# Fitting a nanobody to a Streptomyces RlpA-like barrel

The starting design is a 123-residue nanobody that sets its CDR2 and CDR3 loops against an RlpA-like double-psi beta-barrel domain-containing protein from an unclassified Streptomyces. All structures and binding effects here are computed, not observed in experiments.

Target sequence, possibly one domain of the protein: MHHGKATFYTDAGTGACGKPLDAATQRIVAVAQKWWTTANPNRDPLCHTKVRVTYRGRSITVPVRDKCWGCAPNAIDLGAPAFAKLGNPAQGVLKGVKWKFVR

Starting nanobody: QVQLVESGGGLVQAGGSLRLSCAASGAISSIKIMTWFRQAPGKEREFVAAVAIGTGVTTYLPSVKGRFTISRDNAKNTVYLQMSSLKPEDTAVYYCGGTLSRHYIDESSMRYWGQGTQVTVSS

Predicted starting complex, target first:
Amino acid sequence: MHHGKATFYTDAGTGACGKPLDAATQRIVAVAQKWWTTANPNRDPLCHTKVRVTYRGRSITVPVRDKCWGCAPNAIDLGAPAFAKLGNPAQGVLKGVKWKFVR
Amino acid sequence: QVQLVESGGGLVQAGGSLRLSCAASGAISSIKIMTWFRQAPGKEREFVAAVAIGTGVTTYLPSVKGRFTISRDNAKNTVYLQMSSLKPEDTAVYYCGGTLSRHYIDESSMRYWGQGTQVTVSS
């Protein structure tokens, strides 16, 4: 179980897992670079992994689809629809989220 | 708009040190990551180092890790590249880059570029 902050993003393009993504419309997550084990992330085991995120009694599970070079180790960056399930987008940042890798 | 201006390049003997500076001005609050790239004659521009403005996370080209240090002076809106133990293969034009993305540090993700500063390492 990890404790950190959650932010959101809305980028579209080819993600770290080599597939098209649109963070403005998809429930996905980017995790910090420390968790990735391969130089070419397209084949990284994380691309078949999900993250369960809990904030203030609300929980969602979303697939890892992207790598965040600029994130602190325990921070996560959620696709906008995923963030909106946990908190008000106007906050921009959810402090005190709990999360873990699952499956 | 953001303007990036590099300085600090020059001629140095192998084994020597230089510190490059990248001063940012304009709408700089939108910049999430600052980078250094370099380009030797006849070669493609290659990533050297990055620093995330909000978190301070850094990443380096493996061949320069341990020899180069990227840092930021928040008060001056300036990013530095301290280069030590310089080798002739470090000879290149060094470019400062800036991106609005938290996620991507590749060349095509840079929104802003400086004009470059020449570093020449003689044997």

Numbering runs sequentially along each chain, without an antibody scheme. In the nanobody's CDR3, Arg102 and His103 reach the target's Asp77, His103 and Tyr104 hydrogen-bond to its Asp66, and Ile105 rests on its Trp69. In CDR2, Ala52 and Thr55 meet the target's Gly70, while Thr59 touches Trp69 and hydrogen-bonds to Gln33.

Each mutant is built on the running best and compared with it. Replaced residues always belong to the nanobody, and their contact partners to the target.

## 1. I33R

Ile33, in CDR1, only grazes the target's Gly70. Variant I33R is predicted to be affinity-lowering. No reliable bound structure emerges, so the cause is uncertain, but a long, charged side chain may fit poorly here. Ile33 stays.

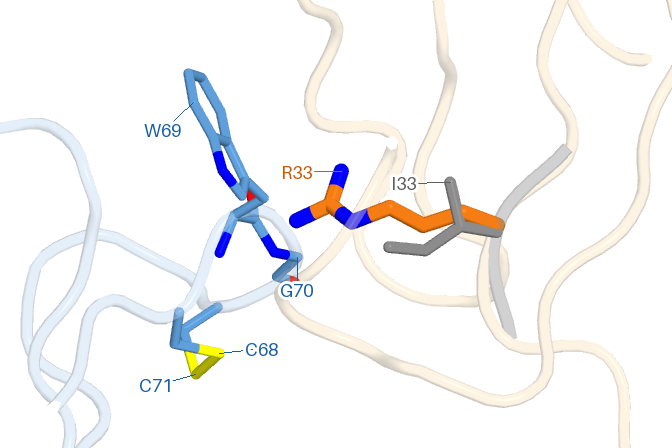
I33R overlaid on the earlier pose near Trp69 and Gly70, with the old side chain gray, the new one orange and target residues blue. Each close-up shows one of several predicted models, with close polar atoms joined by dashes; a bond that most other predictions lack is treated as absent in the text.

## 2. R102Q

Arg102 forms a salt bridge with the target's Asp77 and hydrogen-bonds to the backbones of Phe8 and Gly70. The R102Q variant is expected to gain affinity, and it becomes the running best.

Gln102 keeps the backbone bond to Gly70 and packs against Cys68 and Gly70. The salt bridge and Phe8 bond disappear, as does the bond from the nanobody's Thr59 to Gln33. The new packing may compensate, though the contacts do not clearly explain the gain.

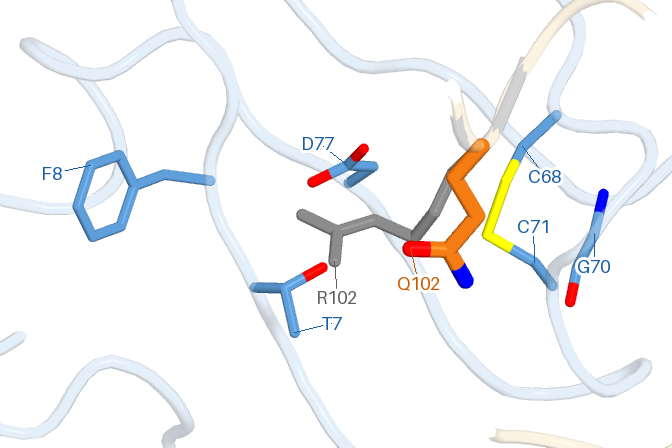
R102Q beside the target's Phe8, Cys68, Gly70 and Asp77.

## 3. H103N + I105V

His103 hydrogen-bonds to Asp66, Asp77 and the Trp69 backbone, and lies against Tyr9 and Cys68. Ile105 leans on Trp69. For this mutant, predicted affinity falls sharply, and both replacements are dropped.

The nanobody has no convincing placement. Shortening both side chains could loosen CDR3's hold, but their effects cannot be separated here.

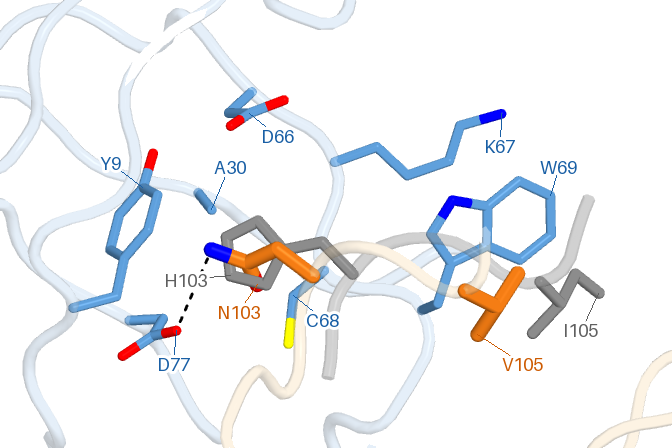
H103N + I105V with the target's Tyr9, Asp66, Trp69 and Asp77.

## 4. V57I

Val57, in CDR2, brushes Gln33, Trp69, Gly70 and Cys71. Variant V57I is modelled as strongly affinity-enhancing and is carried forward.

Ile57 settles against Trp69. The nanobody's Ala52 now packs there too, and its Gln102 gains a hydrogen bond to Asp77. One extra carbon probably lets the side chain reach the tryptophan's broad ring system and seat the loop more snugly.

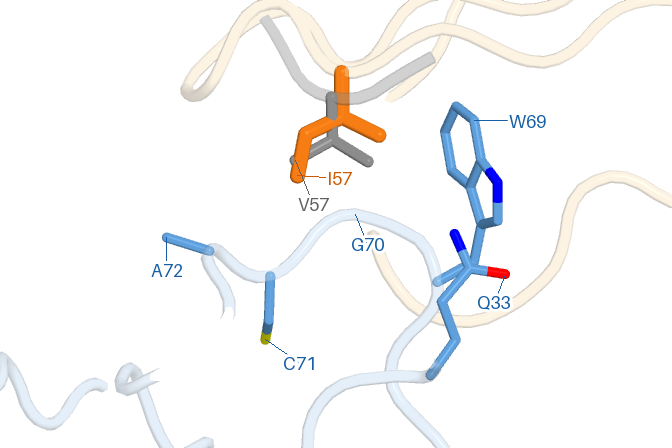
V57I near the target's Gln33, Trp69 and Gly70.

## 5. Y104K

Tyr104 hydrogen-bonds to Asp66 and the backbone of Ala16. The Y104K variant is expected to lose affinity, so tyrosine stays.

Lys104 bonds to the Thr14 backbone and forms no salt bridge with Asp66. The nanobody's Gln102 gains a backbone bond to Trp69 but loses Asp77, while Ala52's packing and Thr59's hydrogen bond to Trp69 disappear. That wider shift may matter more than the loss of tyrosine itself.

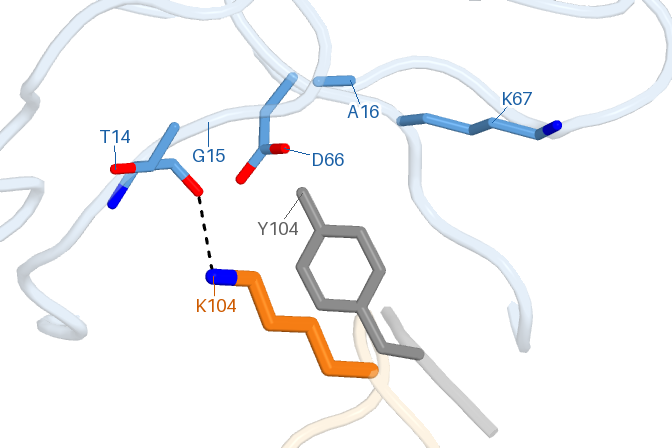
Y104K with the target's Thr14, Ala16 and Asp66.

## 6. A52R

Ala52 sits against Trp69 and Gly70. For A52R, computed affinity drops steeply, and the mutant is set aside. No dependable complex is found, plausibly because arginine cannot fit a space that suits a methyl group.

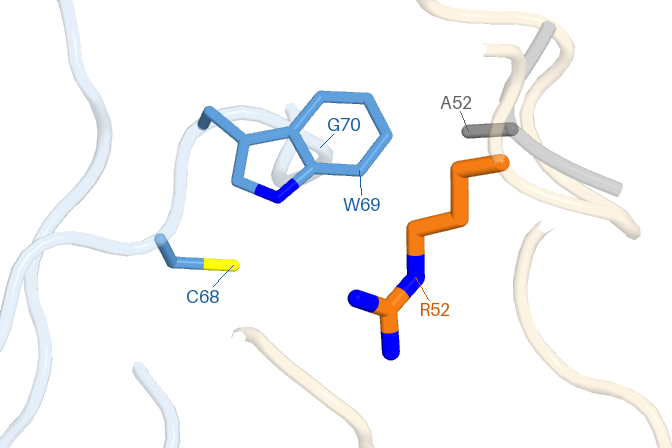
A52R beside the target's Cys68, Trp69 and Gly70.

## 7. I57N + Q102D

Ile57 packs on Trp69. Gln102 touches Cys68 and bonds to Asp77 and the Gly70 backbone. This variant is predicted to be roughly affinity-preserving, leaving the running best unchanged.

Asn57 still rests on Trp69 and adds a hydrogen bond to its backbone. Asp102 keeps the Cys68 and Gly70 contacts but puts a negative charge near Asp77. Elsewhere in the nanobody, Thr55 gains contact with Cys71 and Thr59 loses its Trp69 bond. Gains and losses may cancel.

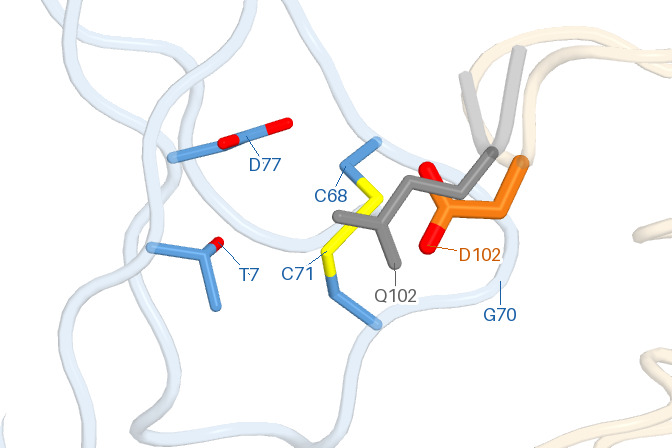
Q102D near the target's Cys68, Gly70 and Asp77.

## 8. A50V

Ala50, at the start of CDR2, lies against Trp69. The A50V variant is expected to lose much of its affinity and is not kept. Its binding mode is unresolved, but valine's branch likely crowds the tryptophan.

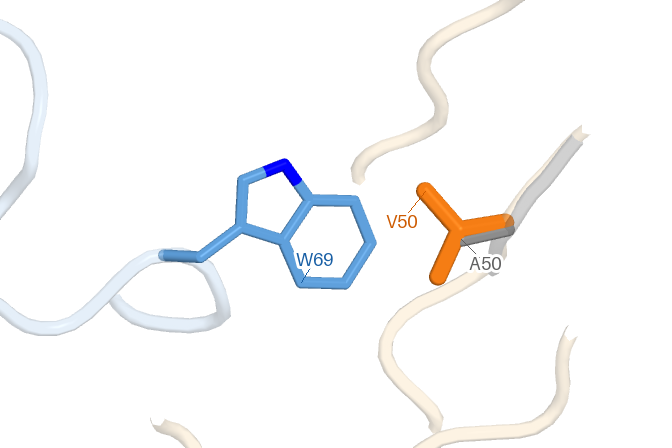
A50V overlaid on the earlier pose beside the target's Trp69.

## 9. H103P

His103 still bonds to Asp66, Asp77 and the Trp69 backbone. For H103P, predicted affinity falls a long way, so histidine remains.

No trustworthy structure results. Proline has neither a polar side chain nor a backbone NH, so it probably cannot sustain these bonds, and it may also distort the loop.

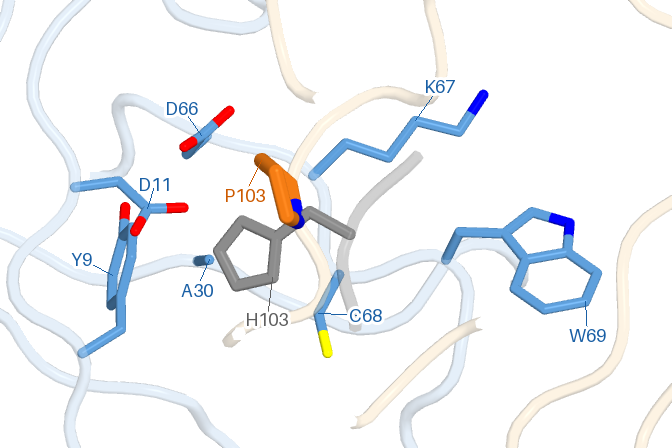
H103P with the target's Tyr9, Asp66 and Trp69.

## 10. H103V

Besides its hydrogen bonds, His103 packs against Tyr9 and Cys68. Variant H103V is computed to be strongly affinity-lowering and is discarded.

Again the placement is uncertain. Valine keeps an ordinary backbone but cannot bond to the aspartates, which suggests that the histidine side chain itself matters.

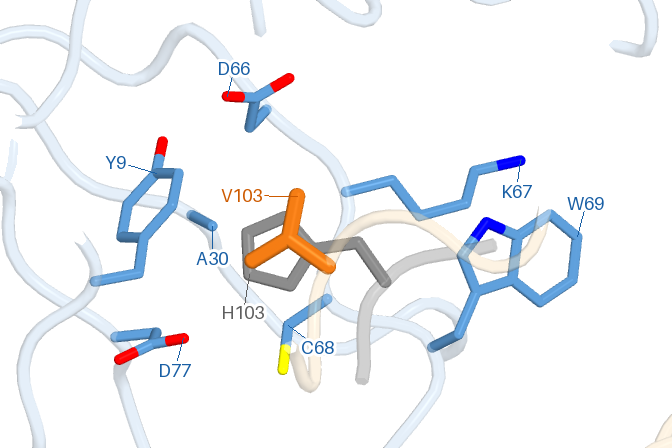
H103V among the target's Tyr9, Asp66, Cys68 and Asp77.

## 11. G54E + T58I

In CDR2, Gly54 has no consistent target contact and Thr58 skims Trp69. This mutant is expected to gain affinity, and both replacements join the running best.

Glu54 forms a salt bridge with the target's Lys5, while Ile58 still only skims Trp69. The nanobody's Ile57 and Gln102 now pack on Gly70, and Gln102 gains a backbone bond to Trp69 while giving up Cys68 and Asp77. The charge pair may help, but neither replacement is tested alone.

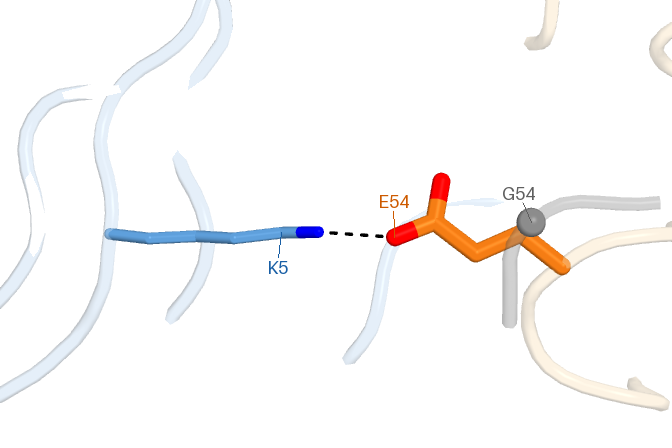
G54E with the target's Lys5.

## 12. S29F + T99S + Q102R + Y104T

Ser29 in CDR1 and Thr99 in CDR3 make no lasting target contacts. Gln102 bonds backbone to backbone with Trp69 and Gly70, and Tyr104 bonds to Ala16 and Asp66. For this mutant, predicted affinity rises, and all four replacements are kept.

Arg102 regains the Asp77 salt bridge and Phe8 backbone bond, and packs on Thr7. Thr104 just grazes Trp69, and Phe29 and Ser99 make no steady contact. The nanobody's His103 now packs on Asp66 and its Thr55 on Cys71, while Glu54's salt bridge is lost.

Glutamine outdid arginine earlier, so the preference at 102 may depend on its surroundings, or the other replacements may supply the gain.

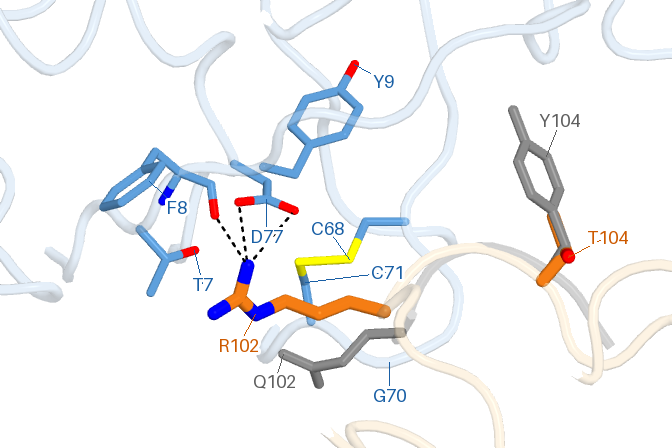
Q102R + Y104T with the target's Thr7, Phe8, Gly70 and Asp77.

## 13. I33V + A52G

Ile33 now packs on Trp69, and Ala52 on both Trp69 and Gly70. This variant is modelled as affinity-lowering and is left behind.

Val33 still reaches Trp69, but Gly52 hardly does and loses Gly70. CDR3 picks up contacts with the target's Thr7, Cys68 and Asp77. Thinner packing around the tryptophan is a plausible cause, though the blame cannot be assigned to one replacement.

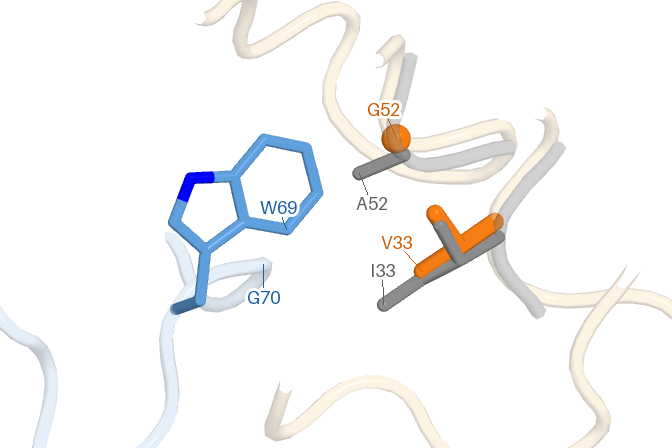
I33V + A52G beside the target's Trp69 and Gly70.

## 14. T55N

Thr55 hydrogen-bonds to the Gly70 backbone and rests on Cys71 and Ala72. The T55N variant is expected to lose affinity, so threonine stays.

Asn55 keeps the bond but not the packing. The nanobody's Ala52 also loses Gly70, and Arg102 trades its Phe8 bond and Thr7 packing for a bond to Thr7. Threonine probably suits this spot because it offers a methyl group as well as a hydroxyl.

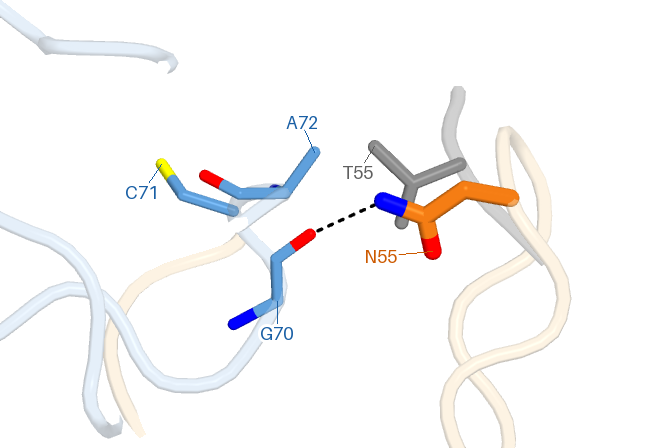
T55N along the target's Gly70, Cys71 and Ala72.

## 15. A52P + T55D + I58L + T104V

Ala52 and Thr55 together cover the target's loop from Trp69 to Ala72, while Ile58 and Thr104 touch Trp69 lightly. For this mutant, computed affinity falls heavily, and nothing is carried forward.

There is no credible bound structure to inspect. Proline at 52 and a charge at 55 are the likelier culprits, since both alter close contacts.

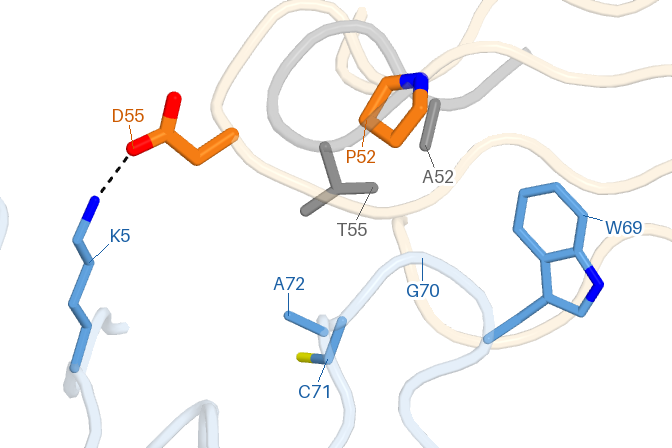
A52P + T55D near the target's Trp69, Gly70, Cys71 and Ala72.

## 16. I58M + I105L

Ile58 is at the fringe of Trp69, and Ile105 packs against it. This variant is predicted to be about affinity-preserving, and the running best stands.

Met58 and Leu105 reproduce those contacts. Both positions appear to tolerate a hydrophobic side chain of similar size.

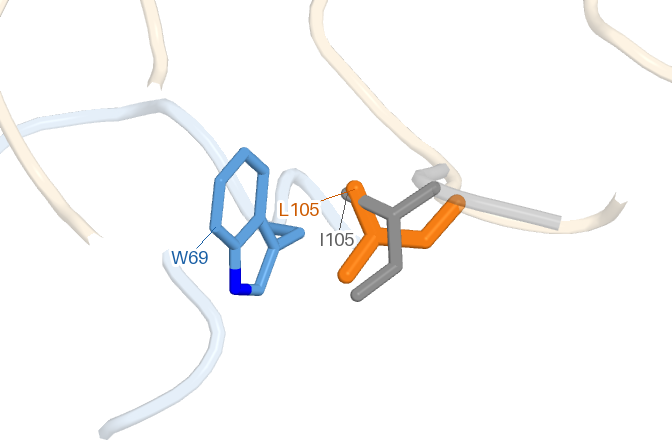
I105L beside the target's Trp69.

## 17. I57E

Ile57 lies against Trp69. The I57E variant is expected to lose a great deal of affinity and is rejected.

Glu57 still touches Trp69 and adds a hydrogen bond to Gln33, so the contacts alone do not explain the drop. Neutral asparagine was tolerated here in a double mutant, which points to the cost of shielding a charge from water.

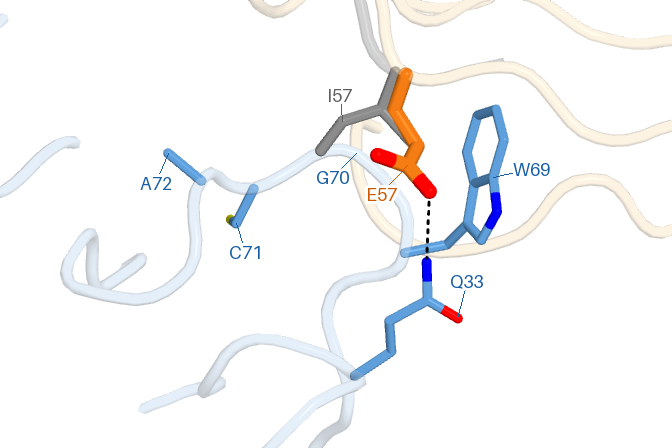
I57E with the target's Gln33 and Trp69.

## 18. H103N

His103 packs on Tyr9, Asp66 and Cys68, and bonds to Asp66, Asp77 and the Trp69 backbone. For H103N, predicted affinity falls sharply, and histidine is retained.

Asn103 keeps the backbone bond and the Tyr9 and Cys68 packing, but loses both aspartates. Histidine's ring, with its two nitrogens, apparently links them in a way the shorter amide does not.

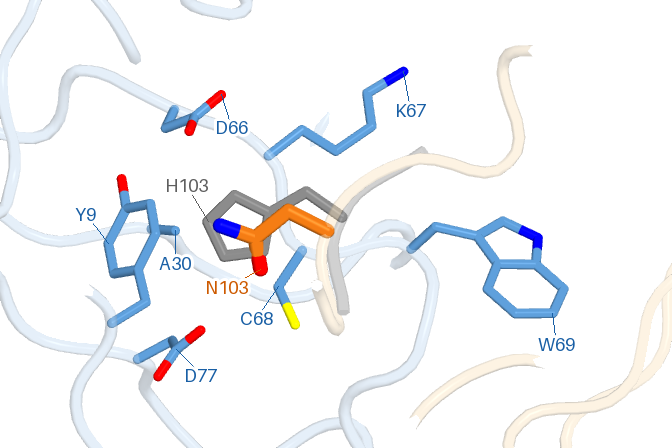
H103N among the target's Tyr9, Asp66, Trp69 and Asp77.

## What this target wants

The best design overall is mutant 12, which has a confidently modelled interface and is predicted to bind far better than the start. It carries S29F, G54E, V57I, T58I, T99S and Y104T, with position 102 back at arginine.

Final nanobody: QVQLVESGGGLVQAGGSLRLSCAASGAIFSIKIMTWFRQAPGKEREFVAAVAIETGIITYLPSVKGRFTISRDNAKNTVYLQMSSLKPEDTAVYYCGGSLSRHTIDESSMRYWGQGTQVTVSS

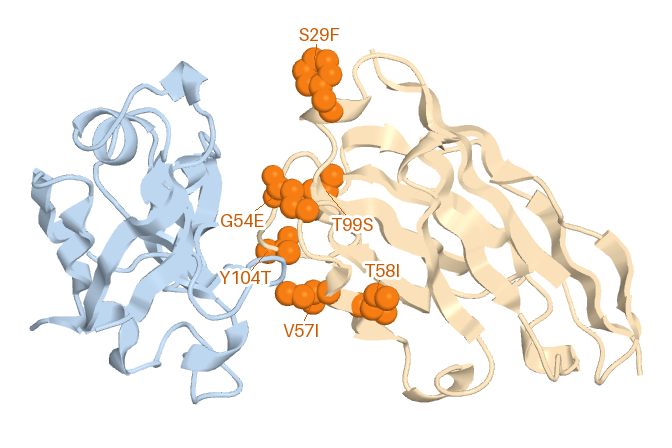
The final complex, with the target pale blue, the nanobody pale orange and side chains that differ from the start as orange spheres.

The predictions favor a close-fitting, uncharged pocket for the target's Trp69, built from the nanobody's Ile33, Ala50, Ala52, Ile57, Thr59 and Ile105. Alanine suits 50 and 52, isoleucine beats valine at 57, and leucine appears acceptable at 105. Thr55 extends the interface with a hydrogen bond to the target's Gly70 and packing on Cys71 and Ala72.

In CDR3, they favor histidine at 103, bonded to the target's Asp66 and Asp77, with Ser101 bonding to its Asp11. Position 102 is more forgiving: arginine and glutamine each appear in improved designs, and both keep the backbone bond to Gly70.

The changes they disfavor are extra bulk at 50 or 52, arginine at 33, glutamate at 57, lysine at 104, asparagine at 55 and every replacement tried for His103.